# Side-chain choices in a minibinder for a class I SAM-dependent methyltransferase

The target was a class I SAM-dependent methyltransferase from Actinomycetes, possibly a single domain of it.

Target sequence: MHELDQQLIARWSASINGQIIDAGCGPGHWTSYLHGQGATIEGIDLVPEFINDARRRFPEVPFRLGSFIAMESADRIASGVLAWYSLIHISPDDVPLALREFARILVPGGHLLIGFFDGLPRTPSHMRLQLRTTGPLSRWSAF

Starting minibinder: MSMSDEIMEIIADILQKAMKRYKEKMKKAKEGGDPDWYNIKRFVLIVHPAPDNPDEVDIYFIDLD

A model of the two together, with the target as the first chain:
């Protein structure tokens, strides 16, 4: 784990009060790191060997076998979702399914962090968007 | 408040395009070192409610390199 990546993710995690889900946790290095920083966190991965290895290496850290495009978690149980390069393992066509699951399990006001690769120059560093309410009269506003 | 379908579509479009570009460059790298493969960039997308307005969402796009 790169030190700058650790600083970014730790600062993000420290701002979250409540359960964090590490979606696609692999062998559990990020889950364990954040758990050691005091986060309430659980790792989820589809690969049984990764979960078995994570549980063996980090026995005090919670890990669960599961798919982050169809999680068995209840609605609104997470205050944060971390997806650190885990989306590279699914088809681009499945990205909306993953995002729907992240949105489903997140509480209102929950945080999302996604690490991903791109081959293009930098896009804008910040956007502010109107959160659409559930009412039909809700309107988006641009910046 | 939950993330709206419109926010999800924006985020999905960003990620799907990035993933397709990444996968194409990785394929070229496997085929014998396309020089452009070294230009793959690492990004983080952070989404949370705006601190000063719960009806707004901030989306941060952070370049790690």
């Amino acid at each position: 784990m790169h030190e700058l990546d650790q600083q970014l993710i730790a600062r993000w995690s420290a701002s979250i009060n409540g359960q964090i889900i590490d979606a696609g946790c692999g062998p559990g290095h990020w889950t364990s790191y954040l758990h050691g920083q005091g986060a309430t966190i659980e790792g989820i991965d589809l690969v049984p060997e990764f979960i078995n290895d994570a549980r063996r290496r980090f026995p005090e850290v919670p890990f669960r076998l599961g798919s982050f495009i169809a999680m068995e978690s209840a609605d609104r149980i997470a205050s944060g979702v971390l997806a650190w390069y885990s989306l590279i393992h699914i088809s681009p066509d499945d990205v909306p399914l993953a995002l729907r699951e992240f949105a489903r399990i997140l509480v209102p006001g929950g945080h999302l962090l996604i690490g991903f690769f791109d081959g293009l120059p930098r896009t804008p560093s910040h956007m502010r968007l109107q959160l659409r309410t559930t009412g039909p009269l809700s309107r988006w506003s641009a910046f | 408040m939950s993330m709206s379908d419109e926010i999800m579509e924006i985020i999905a479009d960003i990620l799907q395009k990035a993933m397709k570009r990444y996968k194409e460059k990785m394929k070229k790298a496997k085929e014998g070192g396309d020089p452009d493969w070294y230009n793959i960039k690492r990004f983080v997308l952070i989404v949370h409610p705006a601190p000063d307005n719960p009806d707004e969402v901030d989306i941060y796009f952070i370049d790690l390199d």

Every structure, and every verdict on whether binding rose, fell or held, was computed rather than measured.

## The first strand and the neighbouring helix

In round 1, F43K gave a better predicted binder than the starting design. On the binder's first strand, Phe43 had made a backbone hydrogen bond with target Phe116 and lain against Phe116, Asp118 and Arg122. Lys43 kept the backbone pairing, added a salt bridge to Asp118 and a hydrogen bond to the backbone of target Leu120, and touched Thr123 instead of Arg122. Lysine probably suited this site because its hydrocarbon stem could cover the aromatic ring while its charged tip reached polar partners. This design became the reference.

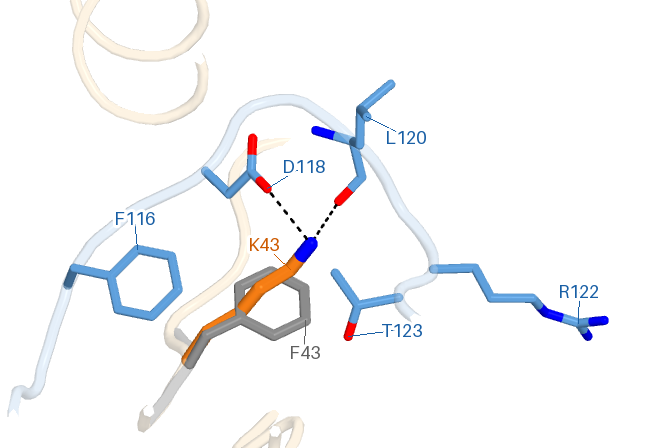
F43K, with the old side chain in gray, the new one in orange, and target Phe116, Asp118, Leu120, Arg122 and Thr123 in blue. In every panel, a dashed line is a polar contact in that particular model; the description keeps to bonds found in a majority of the models.

Round 2 combined E6L+A18V+L45Y, which underperformed in silico and was dropped. In the binder's helix, Leu6 only grazed target Leu137, where Glu6 had rested, and Val18 exchanged contact with target Asp118 for Phe117, Gly119 and Leu120. On the strand, Tyr45 kept the leucine's contacts and added a hydrogen bond to the target's Phe117 backbone. Binder Arg21 lost its salt bridge to Asp118. Extra bulk near target Phe116 may have displaced the helix, though no single substitution could be blamed.

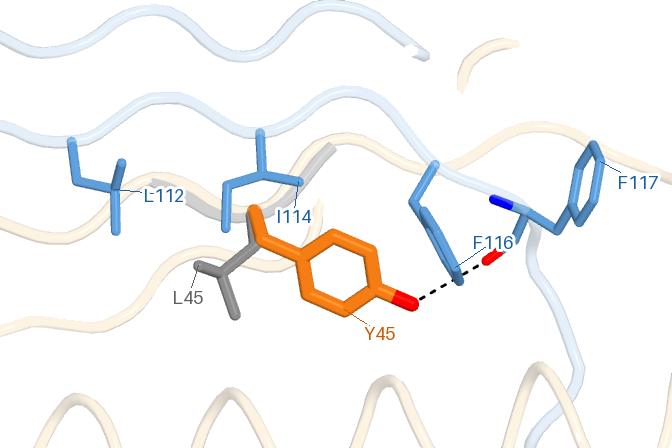
L45Y with target Leu112, Ile114, Phe116 and Phe117.

With M19R+V44A+L45T in round 3, predicted binding was essentially unchanged, and the reference stayed. In the helix, Arg19 gave up methionine's nonpolar contacts with target Leu87 and Val95 but hydrogen-bonded to the backbone at Leu87, Ile88 and Ile90. On the strand, Ala44 touched only target Trp84, where valine had also reached Leu8 and Leu113, while Thr45 preserved the leucine's contacts. Gains and losses may have cancelled.

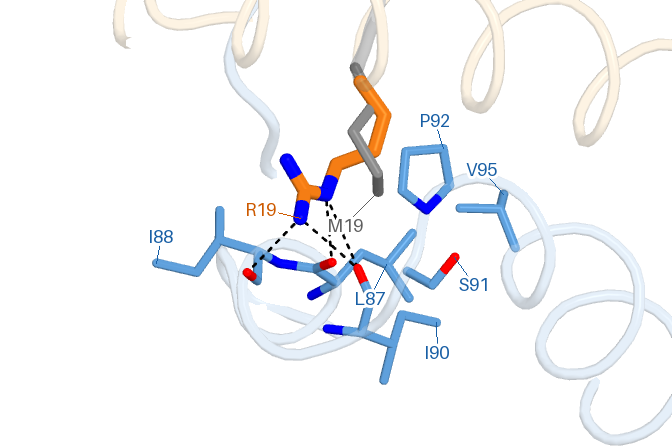
M19R with target Leu87, Ile88, Ile90, Pro92 and Val95.

## Along the strands and the loop between them

Round 4 made the single substitution H48Q, which performed on a par with the reference in silico and was not kept. Near the end of the binder's first strand, histidine and glutamine both leaned against target His111. The two polar side chains, similar in reach, appeared interchangeable here.

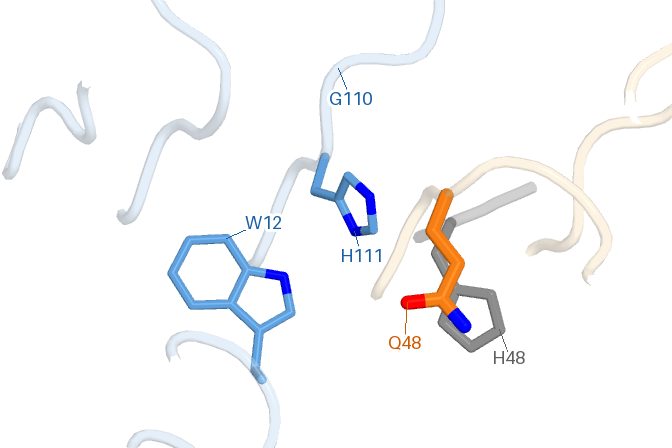
H48Q with target Trp12, Gly110 and His111.

The round 5 variant, E6H+I14Y+R42V, was a far poorer predicted binder and was discarded. In the helix, His6 stayed against target Leu137, but Tyr14 left the isoleucine's aromatic partners, target Trp140 and Phe143, for Phe116 and Thr123. On the strand, Val42 still touched target Tyr85 and Phe117 but could not make arginine's salt bridge to Asp5 or its hydrogen bond to Tyr85. Either the lost polar links or the redirected helix contact could have been costly.

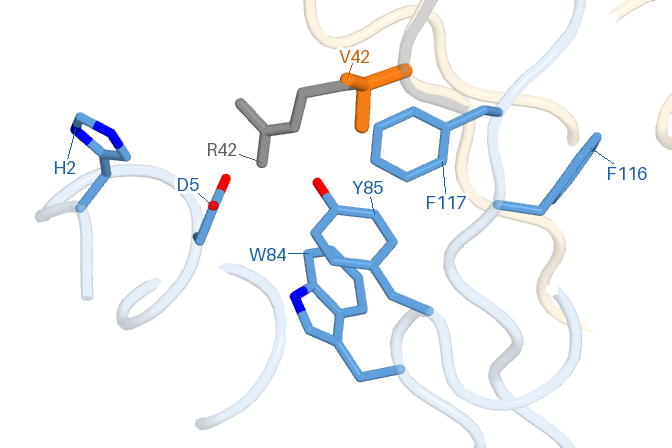
R42V with target His2, Asp5, Trp84, Tyr85, Phe116 and Phe117.

K41R, in round 6, left predicted binding about where it was and was not adopted. Both residues at this strand position paired with the backbone of target Asp118 and touched Pro121. A backbone hydrogen bond is available to either, and the larger charged group found no new partner.

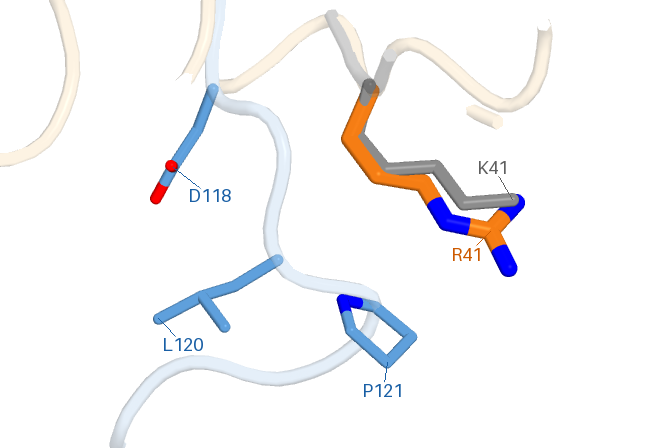
K41R with target Asp118, Leu120 and Pro121.

Round 7 introduced E56P, and the result was a comparable predicted binder, so the reference stood. In the loop between the binder's strands, Glu56 had formed a salt bridge with target Arg128 and touched Leu129 and Gln130. Proline made no lasting contact, and the binder shifted, bringing its Leu15 against target Val95 and Leu99. The salt bridge seemed dispensable, or else the new helix contacts made up for it.

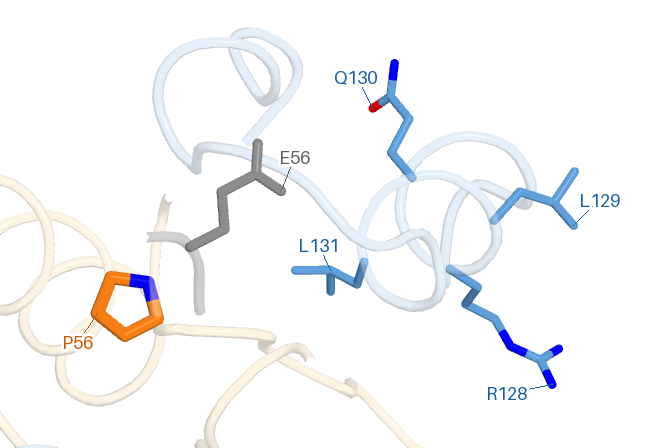
E56P with target Arg128, Leu129, Gln130 and Leu131.

In round 8, S2A+I46V+Y60Q roughly matched the reference in silico and was set aside. Near the binder's N-terminus, Ala2 lost serine's contact with target Pro108. The shorter Val46 merely brushed target Leu113, against which isoleucine had sat, and on the second strand Gln60 took over tyrosine's contact with target His126. Together, these trims were tolerated.

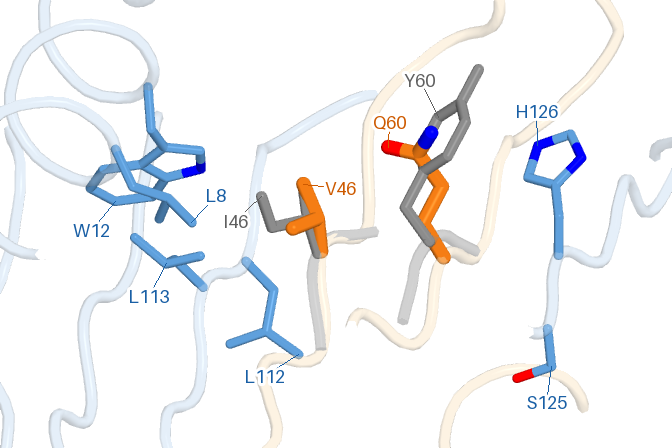
I46V and Y60Q with target Leu8, Trp12, Leu112, Leu113, Ser125 and His126.

H48Q+P49A+D63N outperformed the reference in silico in round 9, and all three substitutions were carried forward. Gln48 now hydrogen-bonded to target His111, and Ala49 only skimmed target Gly109, which proline had contacted. On the second strand, Asp63 had been loosely near target Pro121 and Thr123, whereas Asn63 settled against Thr133. The binder shifted, and its Met1 gained backbone hydrogen bonds with target Ala103 and Leu106. Since H48Q alone had been neutral, the gain presumably needed at least one of the other substitutions, perhaps acting through the new placement.

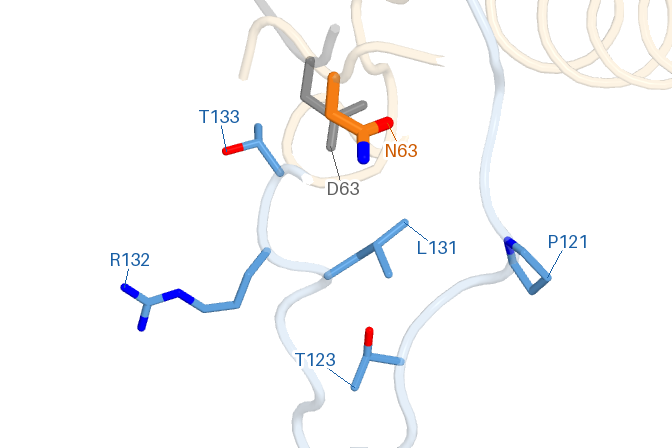
D63N with target Pro121, Thr123, Leu131, Arg132 and Thr133.

## The strand position facing target Trp84

Round 10 tested V44I, which was neither a better nor a poorer predicted binder and was not retained. Isoleucine met the same target residues as valine, namely Leu8, Trp84 and Leu113. Its additional carbon fitted but brought no evident benefit.

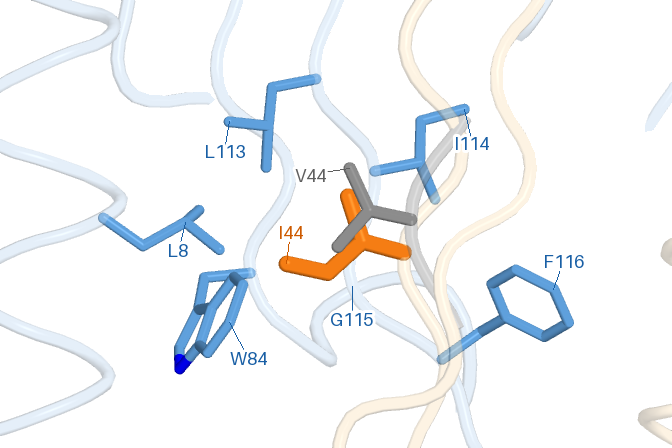
V44I with target Leu8, Trp84, Leu113 and Ile114.

V44A, in round 11, yielded a better predicted binder and became the reference. Alanine kept the contact with target Trp84 and gave up Leu8 and Leu113. Nearby, binder Arg42 gained contact with target His2 and lost its hydrogen bond to Tyr85. These contacts did not explain the gain. A small side chain may have let the strand settle more comfortably, although the larger isoleucine had carried no penalty. The neutral result in round 3 could have reflected the accompanying substitutions or the earlier reference.

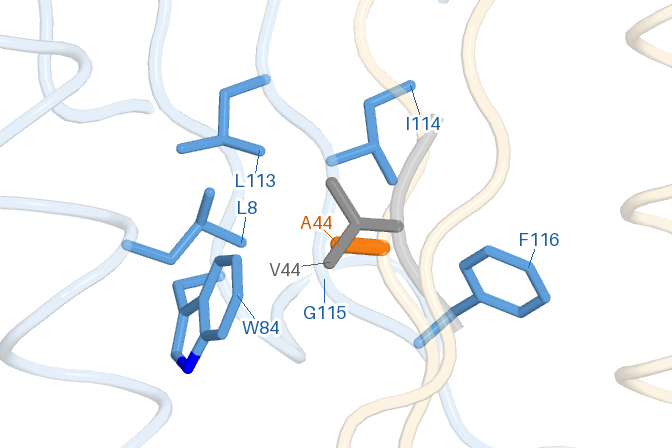
V44A with target Leu8, Trp84, Leu113 and Ile114.

## Around target Phe116 and Phe117

Round 12 brought L15F+Y22A+F61I, which underperformed in silico by a wide margin and was rejected. In the helix, Leu15 had nestled among target Val95, Leu99, Ile114 and Phe116. Phenylalanine kept the latter two and reached Leu87, but lost Val95 and Leu99. Ala22 lacked tyrosine's contact with target Phe117. On the second strand, Ile61 gained a backbone hydrogen bond with target Ser125 but lost phenylalanine's contact with Trp140. The binder moved as well. Disturbing several nonpolar contacts together was a plausible cause, with each substitution's share unknown.

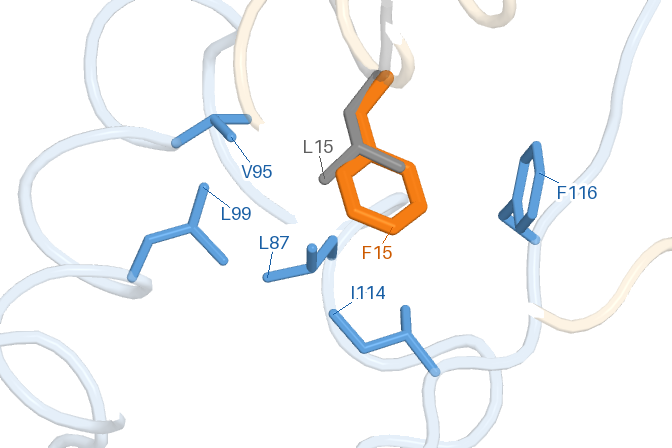
L15F with target Leu87, Val95, Leu99, Ile114 and Phe116.

On its own in round 13, L45T made a poorer predicted binder, and Leu45 stayed. Threonine preserved the backbone pairing and contact with target Ile114 and also touched Phe116. However, the binder shifted, losing the salt bridge from its Asp34 to target Arg122 and the hydrogen bonds from its Arg21 and Lys25 to the target's Gly119 and Leu120 backbone. A shorter, polar side chain may have supported this greasy site less well, a cost that the companion substitutions in round 3 could have masked.

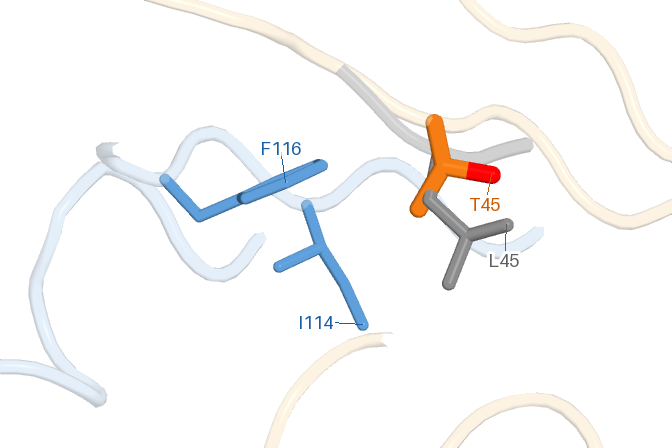
L45T with target Ile114 and Phe116.

The substitution in round 14, A18E, produced a much poorer predicted binder and was not kept. The helix's Ala18 had sat against target Phe116 and Asp118. Glutamate added hydrogen bonds to the target backbone at Gly119 and Leu120, but placed its negative charge close to that of Asp118. The binder moved, and its Met1 lost the backbone bonds to target Ala103 and Leu106. Repulsion and bulk probably outweighed the new bonds, and bulk would also fit the result with valine in round 2.

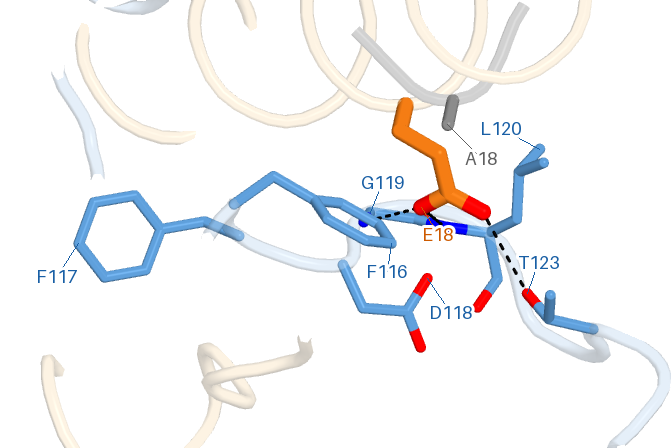
A18E with target Phe116, Asp118, Gly119 and Leu120.

R42F underperformed in silico in round 15, leaving the reference in place. Binder Arg42 had lain along target His2, Tyr85 and Phe117 while forming a salt bridge with Asp5. Phenylalanine retained only Phe117, and the binder shifted. Valine had also forfeited this salt bridge in round 5, suggesting that the site needed a positive charge as well as nonpolar contact.

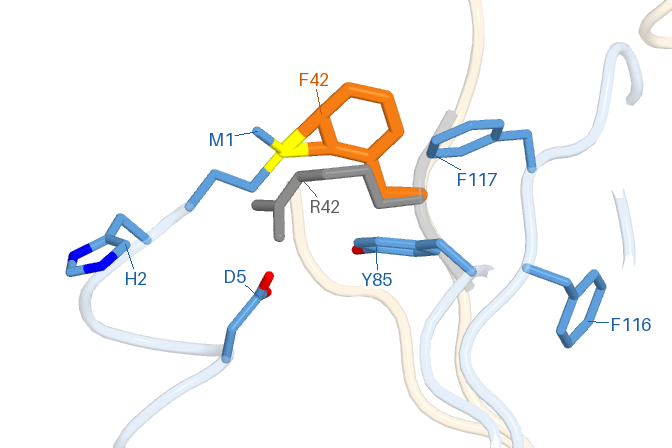
R42F with target His2, Asp5, Tyr85 and Phe117.

## The helix beside target Arg100

In round 16, M8R was a poorer predicted binder than the reference and was dropped. Binder Met8 had rested against target Arg100, whereas Arg8 touched Leu99 instead. The binder shifted, its Asp5 lost a salt bridge to Arg100, and its Met1 lost a backbone bond to target Ala103. Putting a positive charge beside the target's arginine may have unsettled this end of the helix.

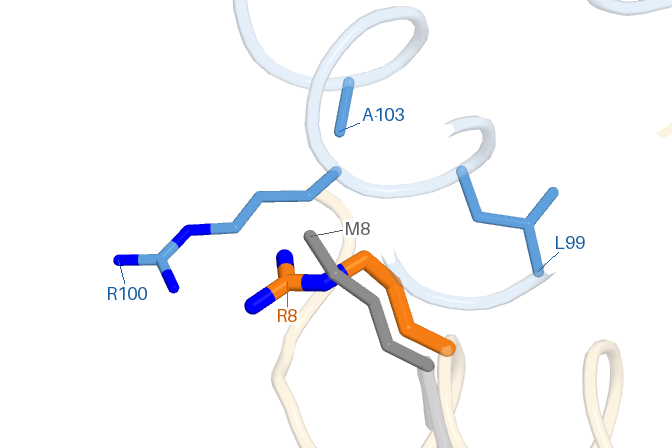
M8R with target Leu99, Arg100 and Ala103.

## What the predictions favor

The best design came from round 11 and carried F43K+V44A+H48Q+P49A+D63N. It was a far better predicted binder than the start, and its interface was modelled with confidence.

Final sequence: MSMSDEIMEIIADILQKAMKRYKEKMKKAKEGGDPDWYNIKRKALIVQAAPDNPDEVDIYFINLD

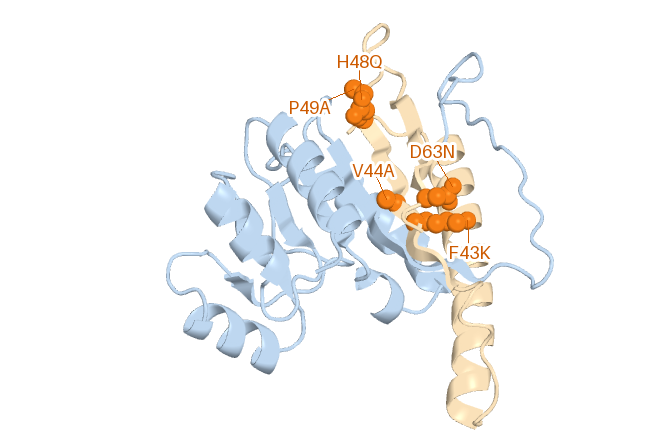
The final complex, with the target in pale blue, the binder in pale orange and the side chains that differ from the start as orange spheres.

The predictions favored a binder strand whose residues 41, 43, 45 and 47 paired with the target backbone at Asp118, Phe116, Ile114 and Leu112. Along that strand, the preferred side chains were arginine at 42 for target Asp5, lysine at 43 for target Asp118, alanine at 44 against target Trp84, and leucine at 45 against target Ile114. Gln48, Ala49 and Asn63 were supported only as a set, while the tested changes at binder positions 41 and 56 mattered little.

In the helix, the predictions favored a small, uncharged residue at 18 and methionine over arginine at 8. Binder Leu15 covered the target's Val95, Leu99, Ile114 and Phe116 patch, and Tyr22 and Phe61 met target Phe117 and Trp140. These, along with Ile14, appeared worth preserving, though they were changed only in combinations.

The computed results argued against an acid beside target Asp118, a base beside target Arg100, a nonpolar residue at binder position 42, and threonine or possibly tyrosine at 45. Added contacts alone were a poor guide, since substitutions that gained them sometimes moved the binder and broke interactions elsewhere.